Client: My target comes from the RNA-directed DNA polymerase of the mobile element jockey in Eumeta variegata, and may be a single domain of it.

Target sequence: MPDQLRLRGQAVEWKTCVRYLGVHIDRTLHMVPQVDYVIQMSRAVRAILRPILASRLSIRIKIAIYKCYMRARLTYAAPAWYALCSELQRQRVQDQQNIVLRIITGVEWYVRNDVIARELKVETLEEFIEMLAQRTFNRADASLYTSLHNLGP

My starting 88-residue minibinder: SAEERRRARRELRAAIRRQEAEPSRANLHRLVRAVYRLMVAVHGPPGPGGPSEEEFLAMFRRPFPPQPGLGLNAADDEDLLRRIRNRN

Predicted complex (target, then binder):
């Protein structure tokens, strides 16, 4: 139940809370357009980064660059909209990270995604977004701002 | 512009090749700058509150979390991949 999103220490309307910087959330809980946008942007960023991701550079460098460029974009304002996503839409978002980790490692198709992520020590997007939500909630208690632009980088 | 994007992509590929051929802190920083510049060429400058090039580079000056095989060593990467396959 995502009805406890608090920015500036106040409960706010879901639309108002999440319209920052072109992010749109539909309170009818059909987040398909938002997830489609995030996936489309992710594909574009992944294509830009593919020379690095598919290179012979160390896996650690590739993961750091993925986290700074692609994961940051995938999760932009995500505490506000991710909680409204169905399980299916959340899996579509998680798939974007899974694809990148397979490109980075080059492992065979039968290796499970959870094994890859565990060995690389990369948390799921859900876990990462939950951490972002905790930081945003704590900062909102001390801030006049209701926007999510402080979710970084 | 399309020309700026093509130039930035060429520079990124060159930075990748340099780091692969001669791993070093300086070549890593050149690589990170090339990534930043390509992102700017594709998406435009960062909005208000977004990182400058120097702020972005600072994110990469910190060491990666310590662990066996962390770094620029192909043998450590190969060992990691072997562990992944064995854990299947």
């Amino acid at each position: 139940m995502p009805d406890q999103l608090r920015l500036r220490g106040q409960a706010v309307e879901w639309k108002t809370c999440v319209r920052y910087l072109g992010v749109h959330i539909d309170r009818t809980l059909h987040m398909v357009p938002q997830v489609d946008y995030v996936i489309q942007m992710s594909r574009a960023v992944r294509a830009i980064l593919r020379p690095i991701l598919a290179s012979r550079l160390s896996i650690r460098i590739k993961i750091a660059i993925y986290k700074c460029y692609m994961r940051a974009r995938l999760t932009y304002a995500a505490p506000a909209w991710y909680a409204l996503c169905s399980e299916l839409q959340r899996q579509r978002v998680q798939d974007q990270q899974n694809i990148v980790l397979r490109i980075i490692t080059g492992v065979e198709w039968y290796v499970r995604n959870d094994v890859i992520a565990r060995e690389l020590k990369v948390e799921t997007l859900e876990e990462f977004i939950e951490m972002l939500a905790q930081r945003t909630f704590n900062r909102a208690d001390a801030s006049l701002y209701t926007s999510l632009h402080n979710l970084g980088p | 512009s399309a020309e700026e994007r093509r130039r930035a992509r060429r520079e990124l590929r060159a930075a990748i090749r340099r780091q692969e051929a001669e791993p070093s802190r300086a070549n890593l920083h050149r690589l990170v700058r090339a990534v930043y510049r390509l992102m700017v060429a594709v998406h435009g400058p960062p909005g208000p509150g977004g990182p400058s090039e120097e702020e972005f580079l600072a994110m990469f000056r910190r060491p990666f979390p310590p662990q066996p095989g962390l770094g620029l060593n192909a043998a450590d990467d190969e060992d990691l991949l072997r562990r992944i396959r064995n854990r299947n």

What is the site like?

Consultant: It is largely helical. Target residues I48, I52, L57, I61, I65 and Y69 form a hydrophobic stretch, and a neighboring patch includes I59, I116 and the acidic E119. All the structures and binding effects I describe are computed, not measured. Each design is compared with the baseline, the best binder up to that point.

Client: Does G47P strengthen binding?

Consultant: Yes, it is predicted to, and it becomes the baseline. Neither glycine nor proline at this binder loop position makes steady contact with the target, so contacts don't explain the gain. Proline may help by stiffening the loop.

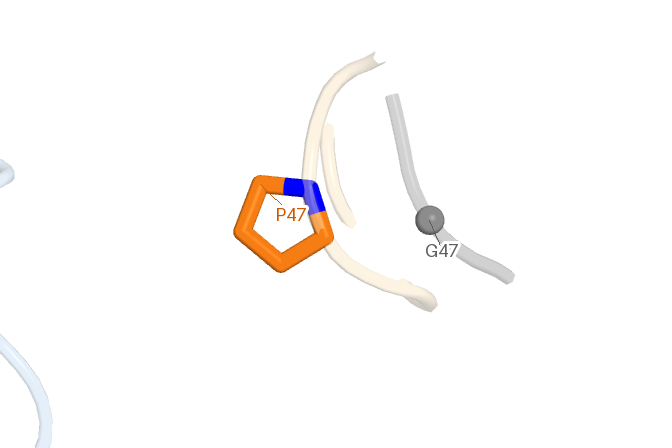
G47P, with no target residue near enough to draw; close-ups show old side chains in gray, new ones in orange and target residues in blue. Here and below, any dashes link polar atoms that lie close in one sampled model; the text goes by what most predictions agree on, which may be fewer bonds.

Client: Tell me if L31Y compromises binding.

Consultant: Yes, severely, in the prediction. The leucine in the binder's second helix rests against target L57 and I65, whereas the tyrosine version has no reliable bound structure. A larger ring with a polar tip probably fits this greasy spot poorly.

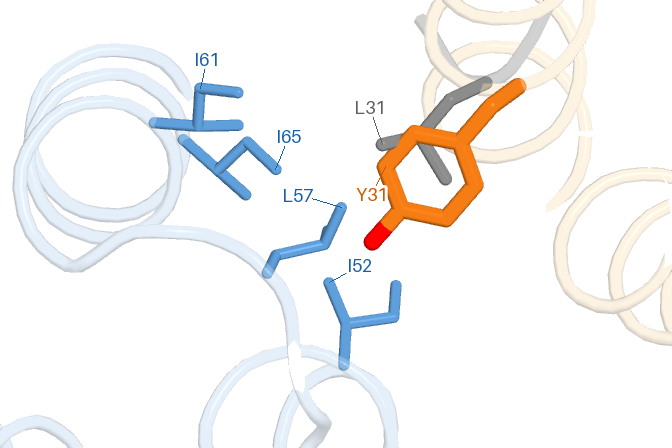
L31Y beside target I52, L57, I61 and I65.

Client: What's the verdict on V35M+L38I+V42F?

Consultant: Very unfavorable: much weaker predicted binding. In the second helix, binder V35 touches target I52 and Y69, while L38 and V42 meet target I48. Afterward, the binder cannot be placed with confidence. The replacements are all hydrophobic, so size or shape may be the trouble, though no single change can be blamed.

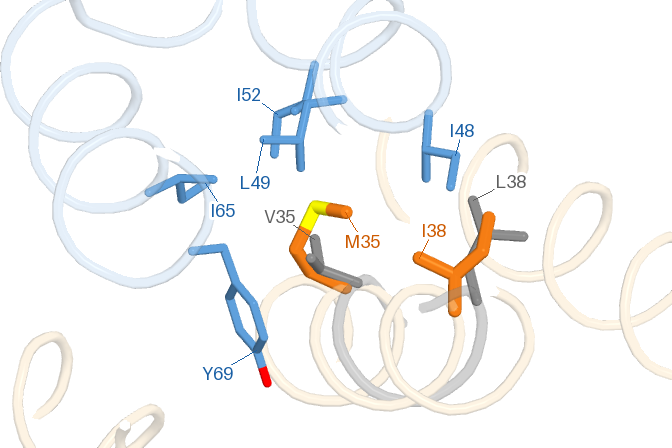
V35M and L38I among target I48, L49, I52, I65 and Y69.

Client: Is P63I+P66D an improvement over the baseline?

Consultant: Yes, a large predicted improvement, and both changes carry forward. Binder P63, in the third helix, has no steady contact; isoleucine there touches target A64 and makes a backbone hydrogen bond to target R60. In the following loop, P66 only grazes that arginine and D66 has no lasting contact. Binder V32 and F60 also gain contacts with target Y69. Removing the prolines may let this segment settle better, but their contributions can't be separated.

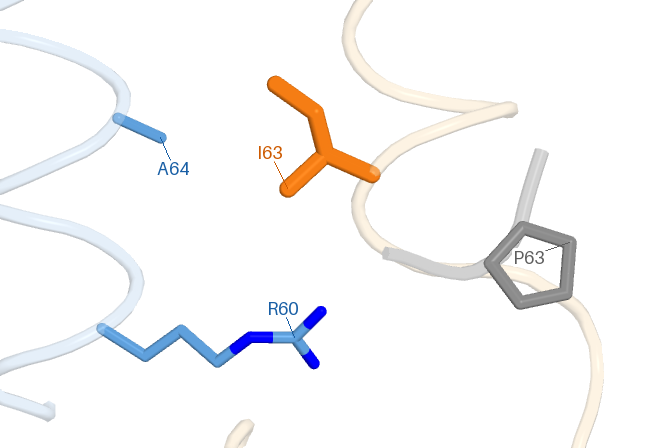
P63I near target R60 and A64, with the old binder superimposed on the new pose.

Client: Can I order L28M+F64Q+L72V without worrying about losing binding?

Consultant: No, binding is expected to drop sharply. Methionine keeps binder position 28 against target I61, while the change at loop position 72 trades I61 for target R60. Binder F64, also in a loop, covers target R60, I61 and A64, and glutamine holds none of them. Losing that nonpolar cover is a plausible cause, though it isn't tested alone.

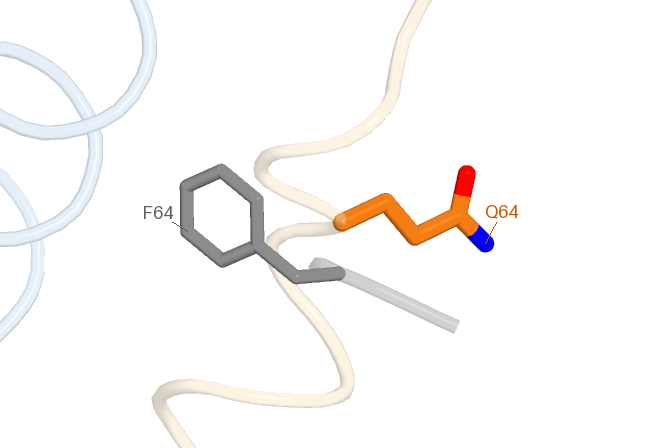
F64Q, with the old binder superimposed on the new pose and no target residue near enough to draw.

Client: Could you check whether L28G+L72M+R87F gives the target a stronger partner?

Consultant: No, a far weaker one, as modelled. Binder L28 and L72 both lose their hold on target I61, and glycine may also loosen the second helix. In the fourth helix, R87F exchanges a salt bridge to target E119 for packing against target V115 and R118. It removes a like-charge pairing with R118 too, but the combination still loses.

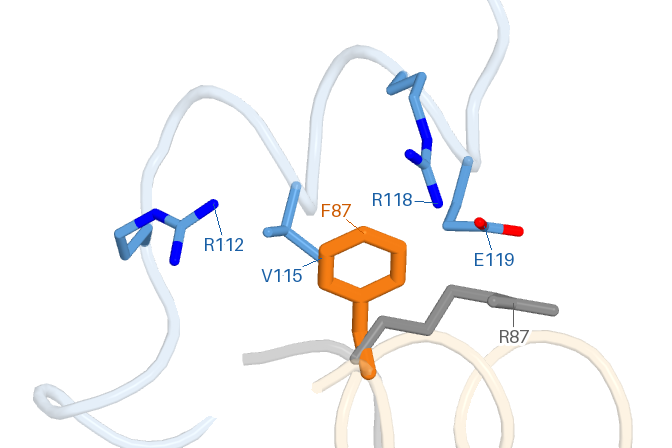
R87F beside target R112, V115, R118 and E119.

Client: Does F56L+F60N+G71V strengthen binding?

Consultant: No, predicted binding gets much weaker. The two phenylalanines in the binder's third helix together cover target A64, I65, C68 and Y69. Leucine keeps only Y69, and the small, polar asparagine just brushes C68. In the loop, G71V loses a backbone hydrogen bond to target S58. Either the thinner packing or the altered loop could be responsible.

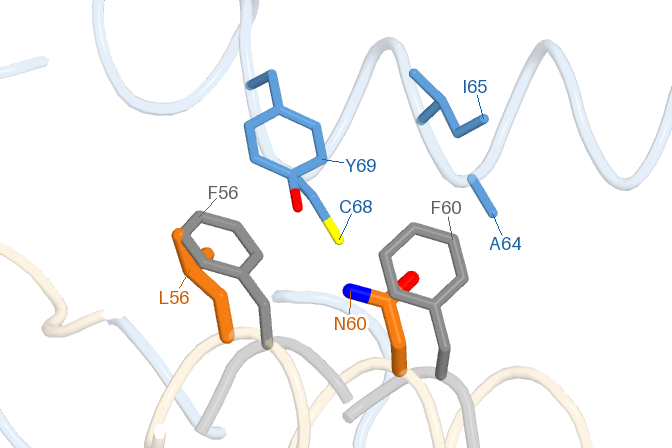
F60N and F56L facing target A64, I65, C68 and Y69.

Client: Tell me if I16V compromises binding.

Consultant: No, predicted binding is intact, though no better, so the baseline stays. In the binder's first helix, the shorter valine lets go of target P51 but still reaches target I52 and L57, which appears to be enough.

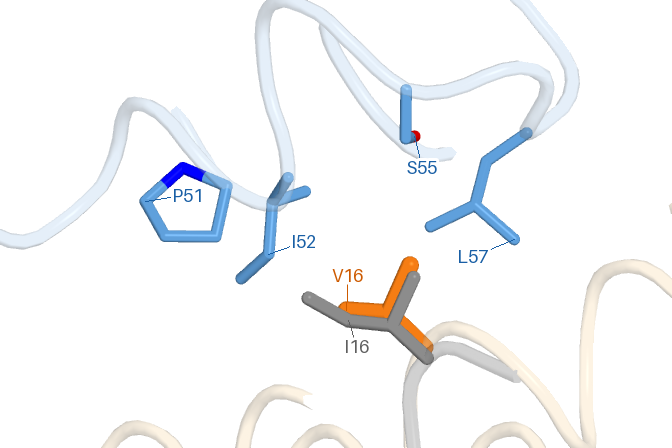
I16V near target P51, I52, S55 and L57, with the old binder superimposed on the new pose.

Client: What's the verdict on G71Y?

Consultant: Unfavorable: weaker predicted binding. The backbone hydrogen bond to target S58 disappears, and the tyrosine only skims target I61. Binder M59 and F60 also lose packing. This loop may need glycine's compactness or flexibility to sit well.

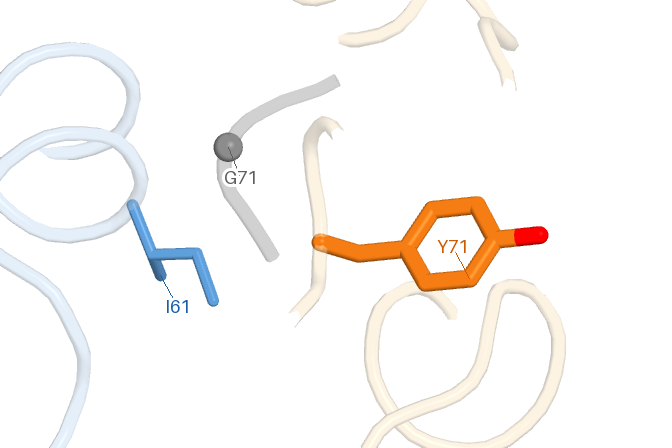
G71Y beside target I61, with the old binder superimposed on the new pose.

Client: Is A74H an improvement over the baseline?

Consultant: No, it is predicted to be on par and isn't kept. Binder A74, in the fourth helix, lies at the fringe of target R56, L57 and S58. Histidine likewise makes only glancing contact, with R56 and S58.

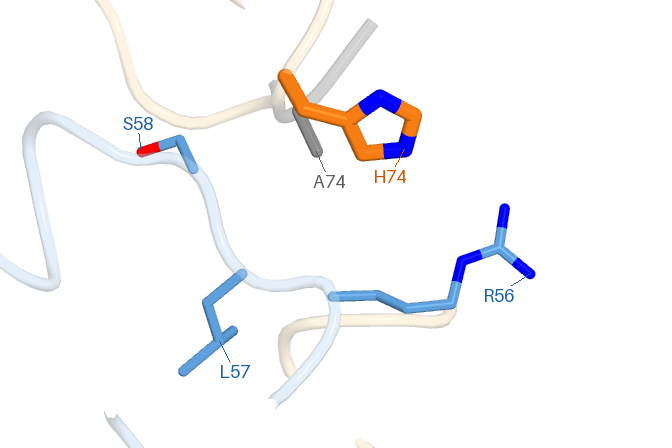
A74H next to target R56, L57 and S58.

Client: Can I order A74M without risking binding?

Consultant: Yes, binding is expected to hold steady, with no gain to carry forward. Methionine also just brushes target R56 and S58. With a polar ring and a flexible nonpolar chain faring alike, this position seems to contribute little.

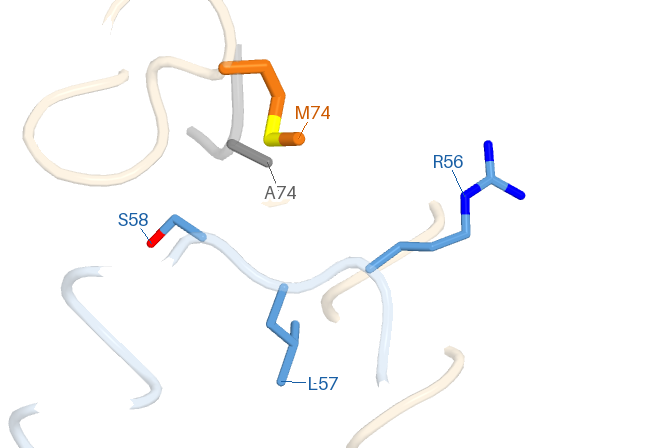
A74M next to target R56, L57 and S58.

Client: Could you check whether D77I makes a stronger partner?

Consultant: No, the prediction is a much weaker one. Binder D77, in the fourth helix, hydrogen-bonds to the backbone of target I59. Isoleucine lies against target I59 and R60 but cannot make that bond. The binder shifts, and its I16, Q19 and F60 lose contacts. The aspartate probably fixes the binder's position in a way that greasy contact cannot.

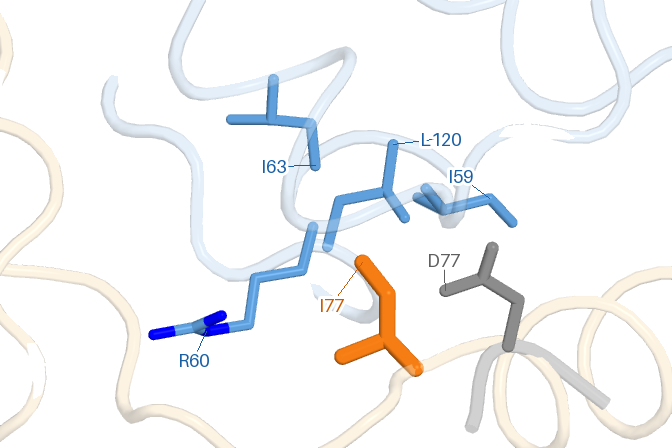
D77I among target I59, R60, I63 and L120, with the old binder superimposed on the new pose.

Client: Does Y36K+L38E+A74L strengthen binding?

Consultant: No, computed binding gets weaker. In the second helix, Y36K gives up packing on target Y69, and L38E puts a charge against hydrophobic target I48. A74L adds contact with target S58. Given the tolerance seen at binder position 74, I suspect the two charged replacements, without being able to separate them.

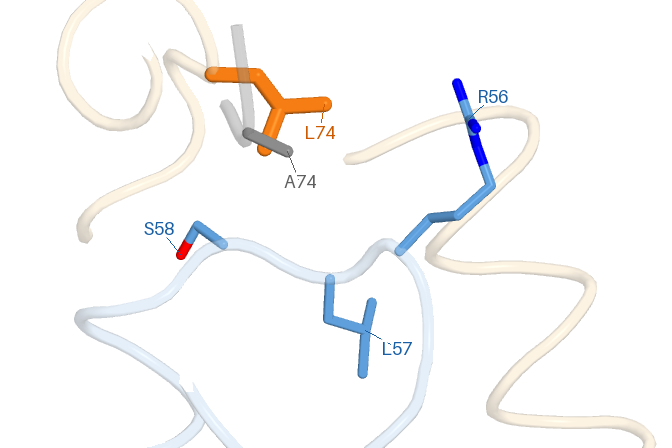
A74L next to target R56, L57 and S58.

Client: Tell me if E20D+H43F+I84L compromises binding.

Consultant: Yes, it is predicted to. Binder E20, in the first helix, hydrogen-bonds to the backbone of target R56; the shorter aspartate loses that bond and hardly reaches the target. H43F spreads from target I48 onto M41, A44, V45 and R73. I84L keeps target I116 and E119, loses L120, and adds T105, V107 and V115. The wider hydrophobic contact may fail to repay the lost hydrogen bond.

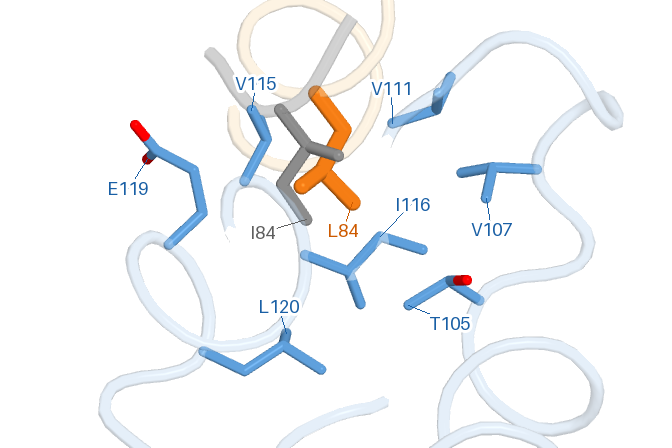
I84L among target T105, V107, V111, V115, I116, E119 and L120.

Client: What's the verdict on L12K?

Consultant: Indifferent: no real change in predicted binding, so the baseline stands. Leucine in the first helix leans on target I52, while lysine hydrogen-bonds to the backbone of target I48. One interaction may roughly pay for the other.

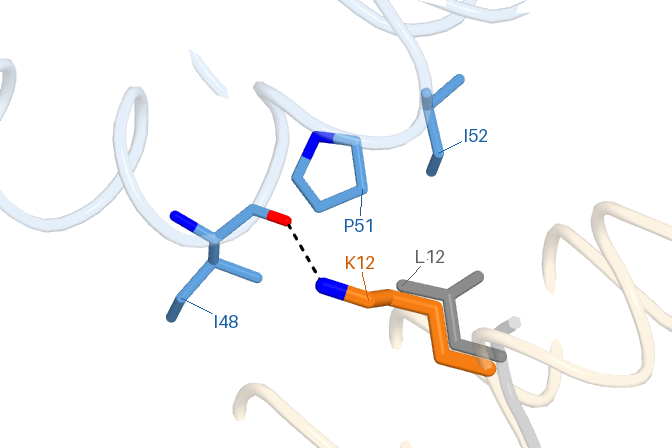
L12K near target I48, P51 and I52.

Client: Is L31K+G71D+D77N an improvement over the baseline?

Consultant: No, it is a long step backward in the prediction, with no dependable bound structure. In the baseline, binder L31 sits against target I52, while G71 and D77 hydrogen-bond to target S58 and I59. Each position has already proved sensitive alone. Burying lysine's charge is likely costly, but this design can't tell us whether asparagine alone could replace the aspartate.

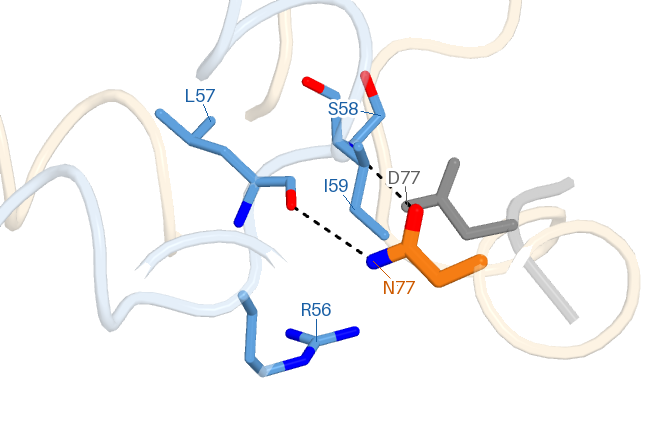
D77N beside target R56, L57, S58 and I59.

Client: Can I order A14E+Q19L+N88Q without losing binding?

Consultant: Yes, binding is expected to improve, and this becomes the baseline. Binder position 14 has no steady target contact before or after. Q19L, in the first helix, keeps target L57 and I61, and the terminal N88Q keeps target Y110 and V111. Leucine may suit its nonpolar neighbors better than glutamine, but the credit belongs to the set. Binder L72 gains target S58 as G71 loses its hydrogen bond there, so that bond seems dispensable. Binder L28 and I63 also shed some packing.

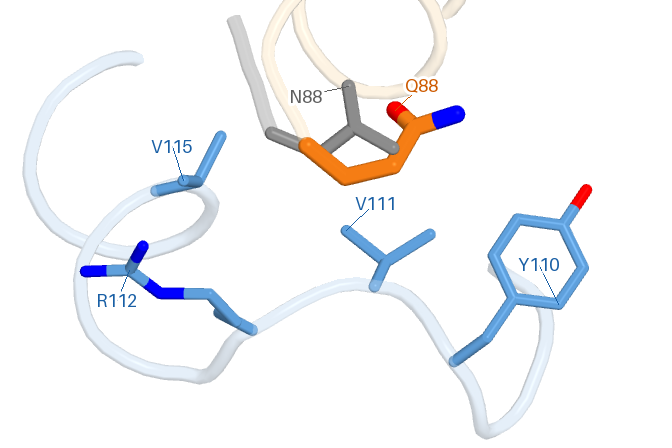
N88Q near target Y110, V111, R112 and V115.

Client: Could you check whether G49D+F56M+F60H makes a stronger partner?

Consultant: No, an equivalent one by prediction, so it isn't adopted. Binder loop residue G49 merely grazes target D141, whereas aspartate hydrogen-bonds to target Y76. M56 and H60 together still cover target I65, C68 and Y69, but give up A64 and L144. The new bond may offset that loss, or these side chains may preserve enough packing.

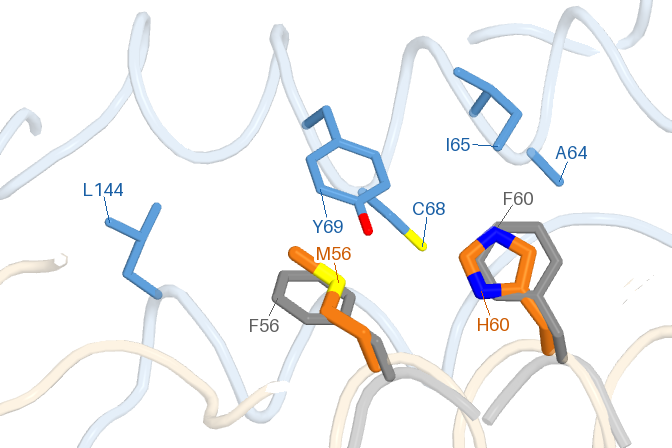
F60H and F56M facing target A64, I65, C68, Y69 and L144.

Client: Which design is best overall?

Consultant: The one carrying A14E+Q19L+G47P+P63I+P66D+N88Q. It is predicted to bind far better than the start, with a confidently modelled interface.

Final sequence: SAEERRRARRELREAIRRLEAEPSRANLHRLVRAVYRLMVAVHGPPPPGGPSEEEFLAMFRRIFPDQPGLGLNAADDEDLLRRIRNRQ

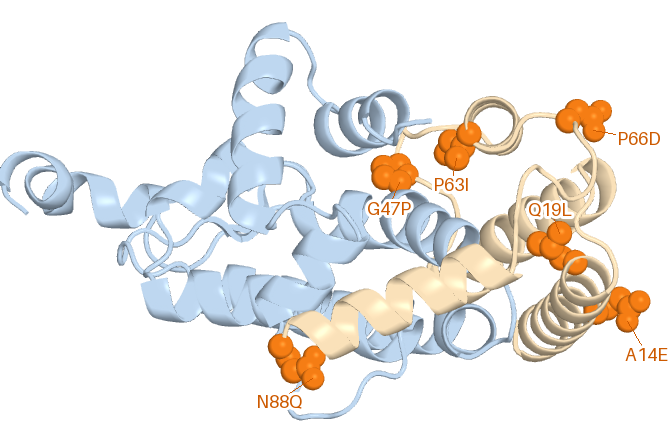
The final complex, with the target in pale blue, the binder in pale orange and side chains that differ from the start as orange spheres.

Client: What does this target want from a binder?

Consultant: The predictions favor a closely fitted hydrophobic face. Binder I16, L19, L31, V35, L38 and V42 supply aliphatic side chains for the target stretch from I48 to Y69. Binder F56, F60 and F64 add broad cover, though methionine and histidine are tolerated at 56 and 60 alongside G49D. Binder L80, L81 and I84 bring nonpolar side chains to the patch around target I59 and I116.

They also favor well-placed polar groups. The clearest is binder D77, bonded to the backbone of target I59. Less firmly established are binder E20, reaching target R56, and binder R83 and R87, paired with target E119. For binder shape, they favor proline at 47, glycine at 71, and the I63 and D66 pair over the original prolines. Binder positions 12, 16 and 74 allow some variation.

They argue against tyrosine at binder position 31 or 71 and isoleucine at 77. On the evidence of combined changes, it is also best to avoid adding charge or bulk to the second helix's hydrophobic face, or stripping the cover from target I61.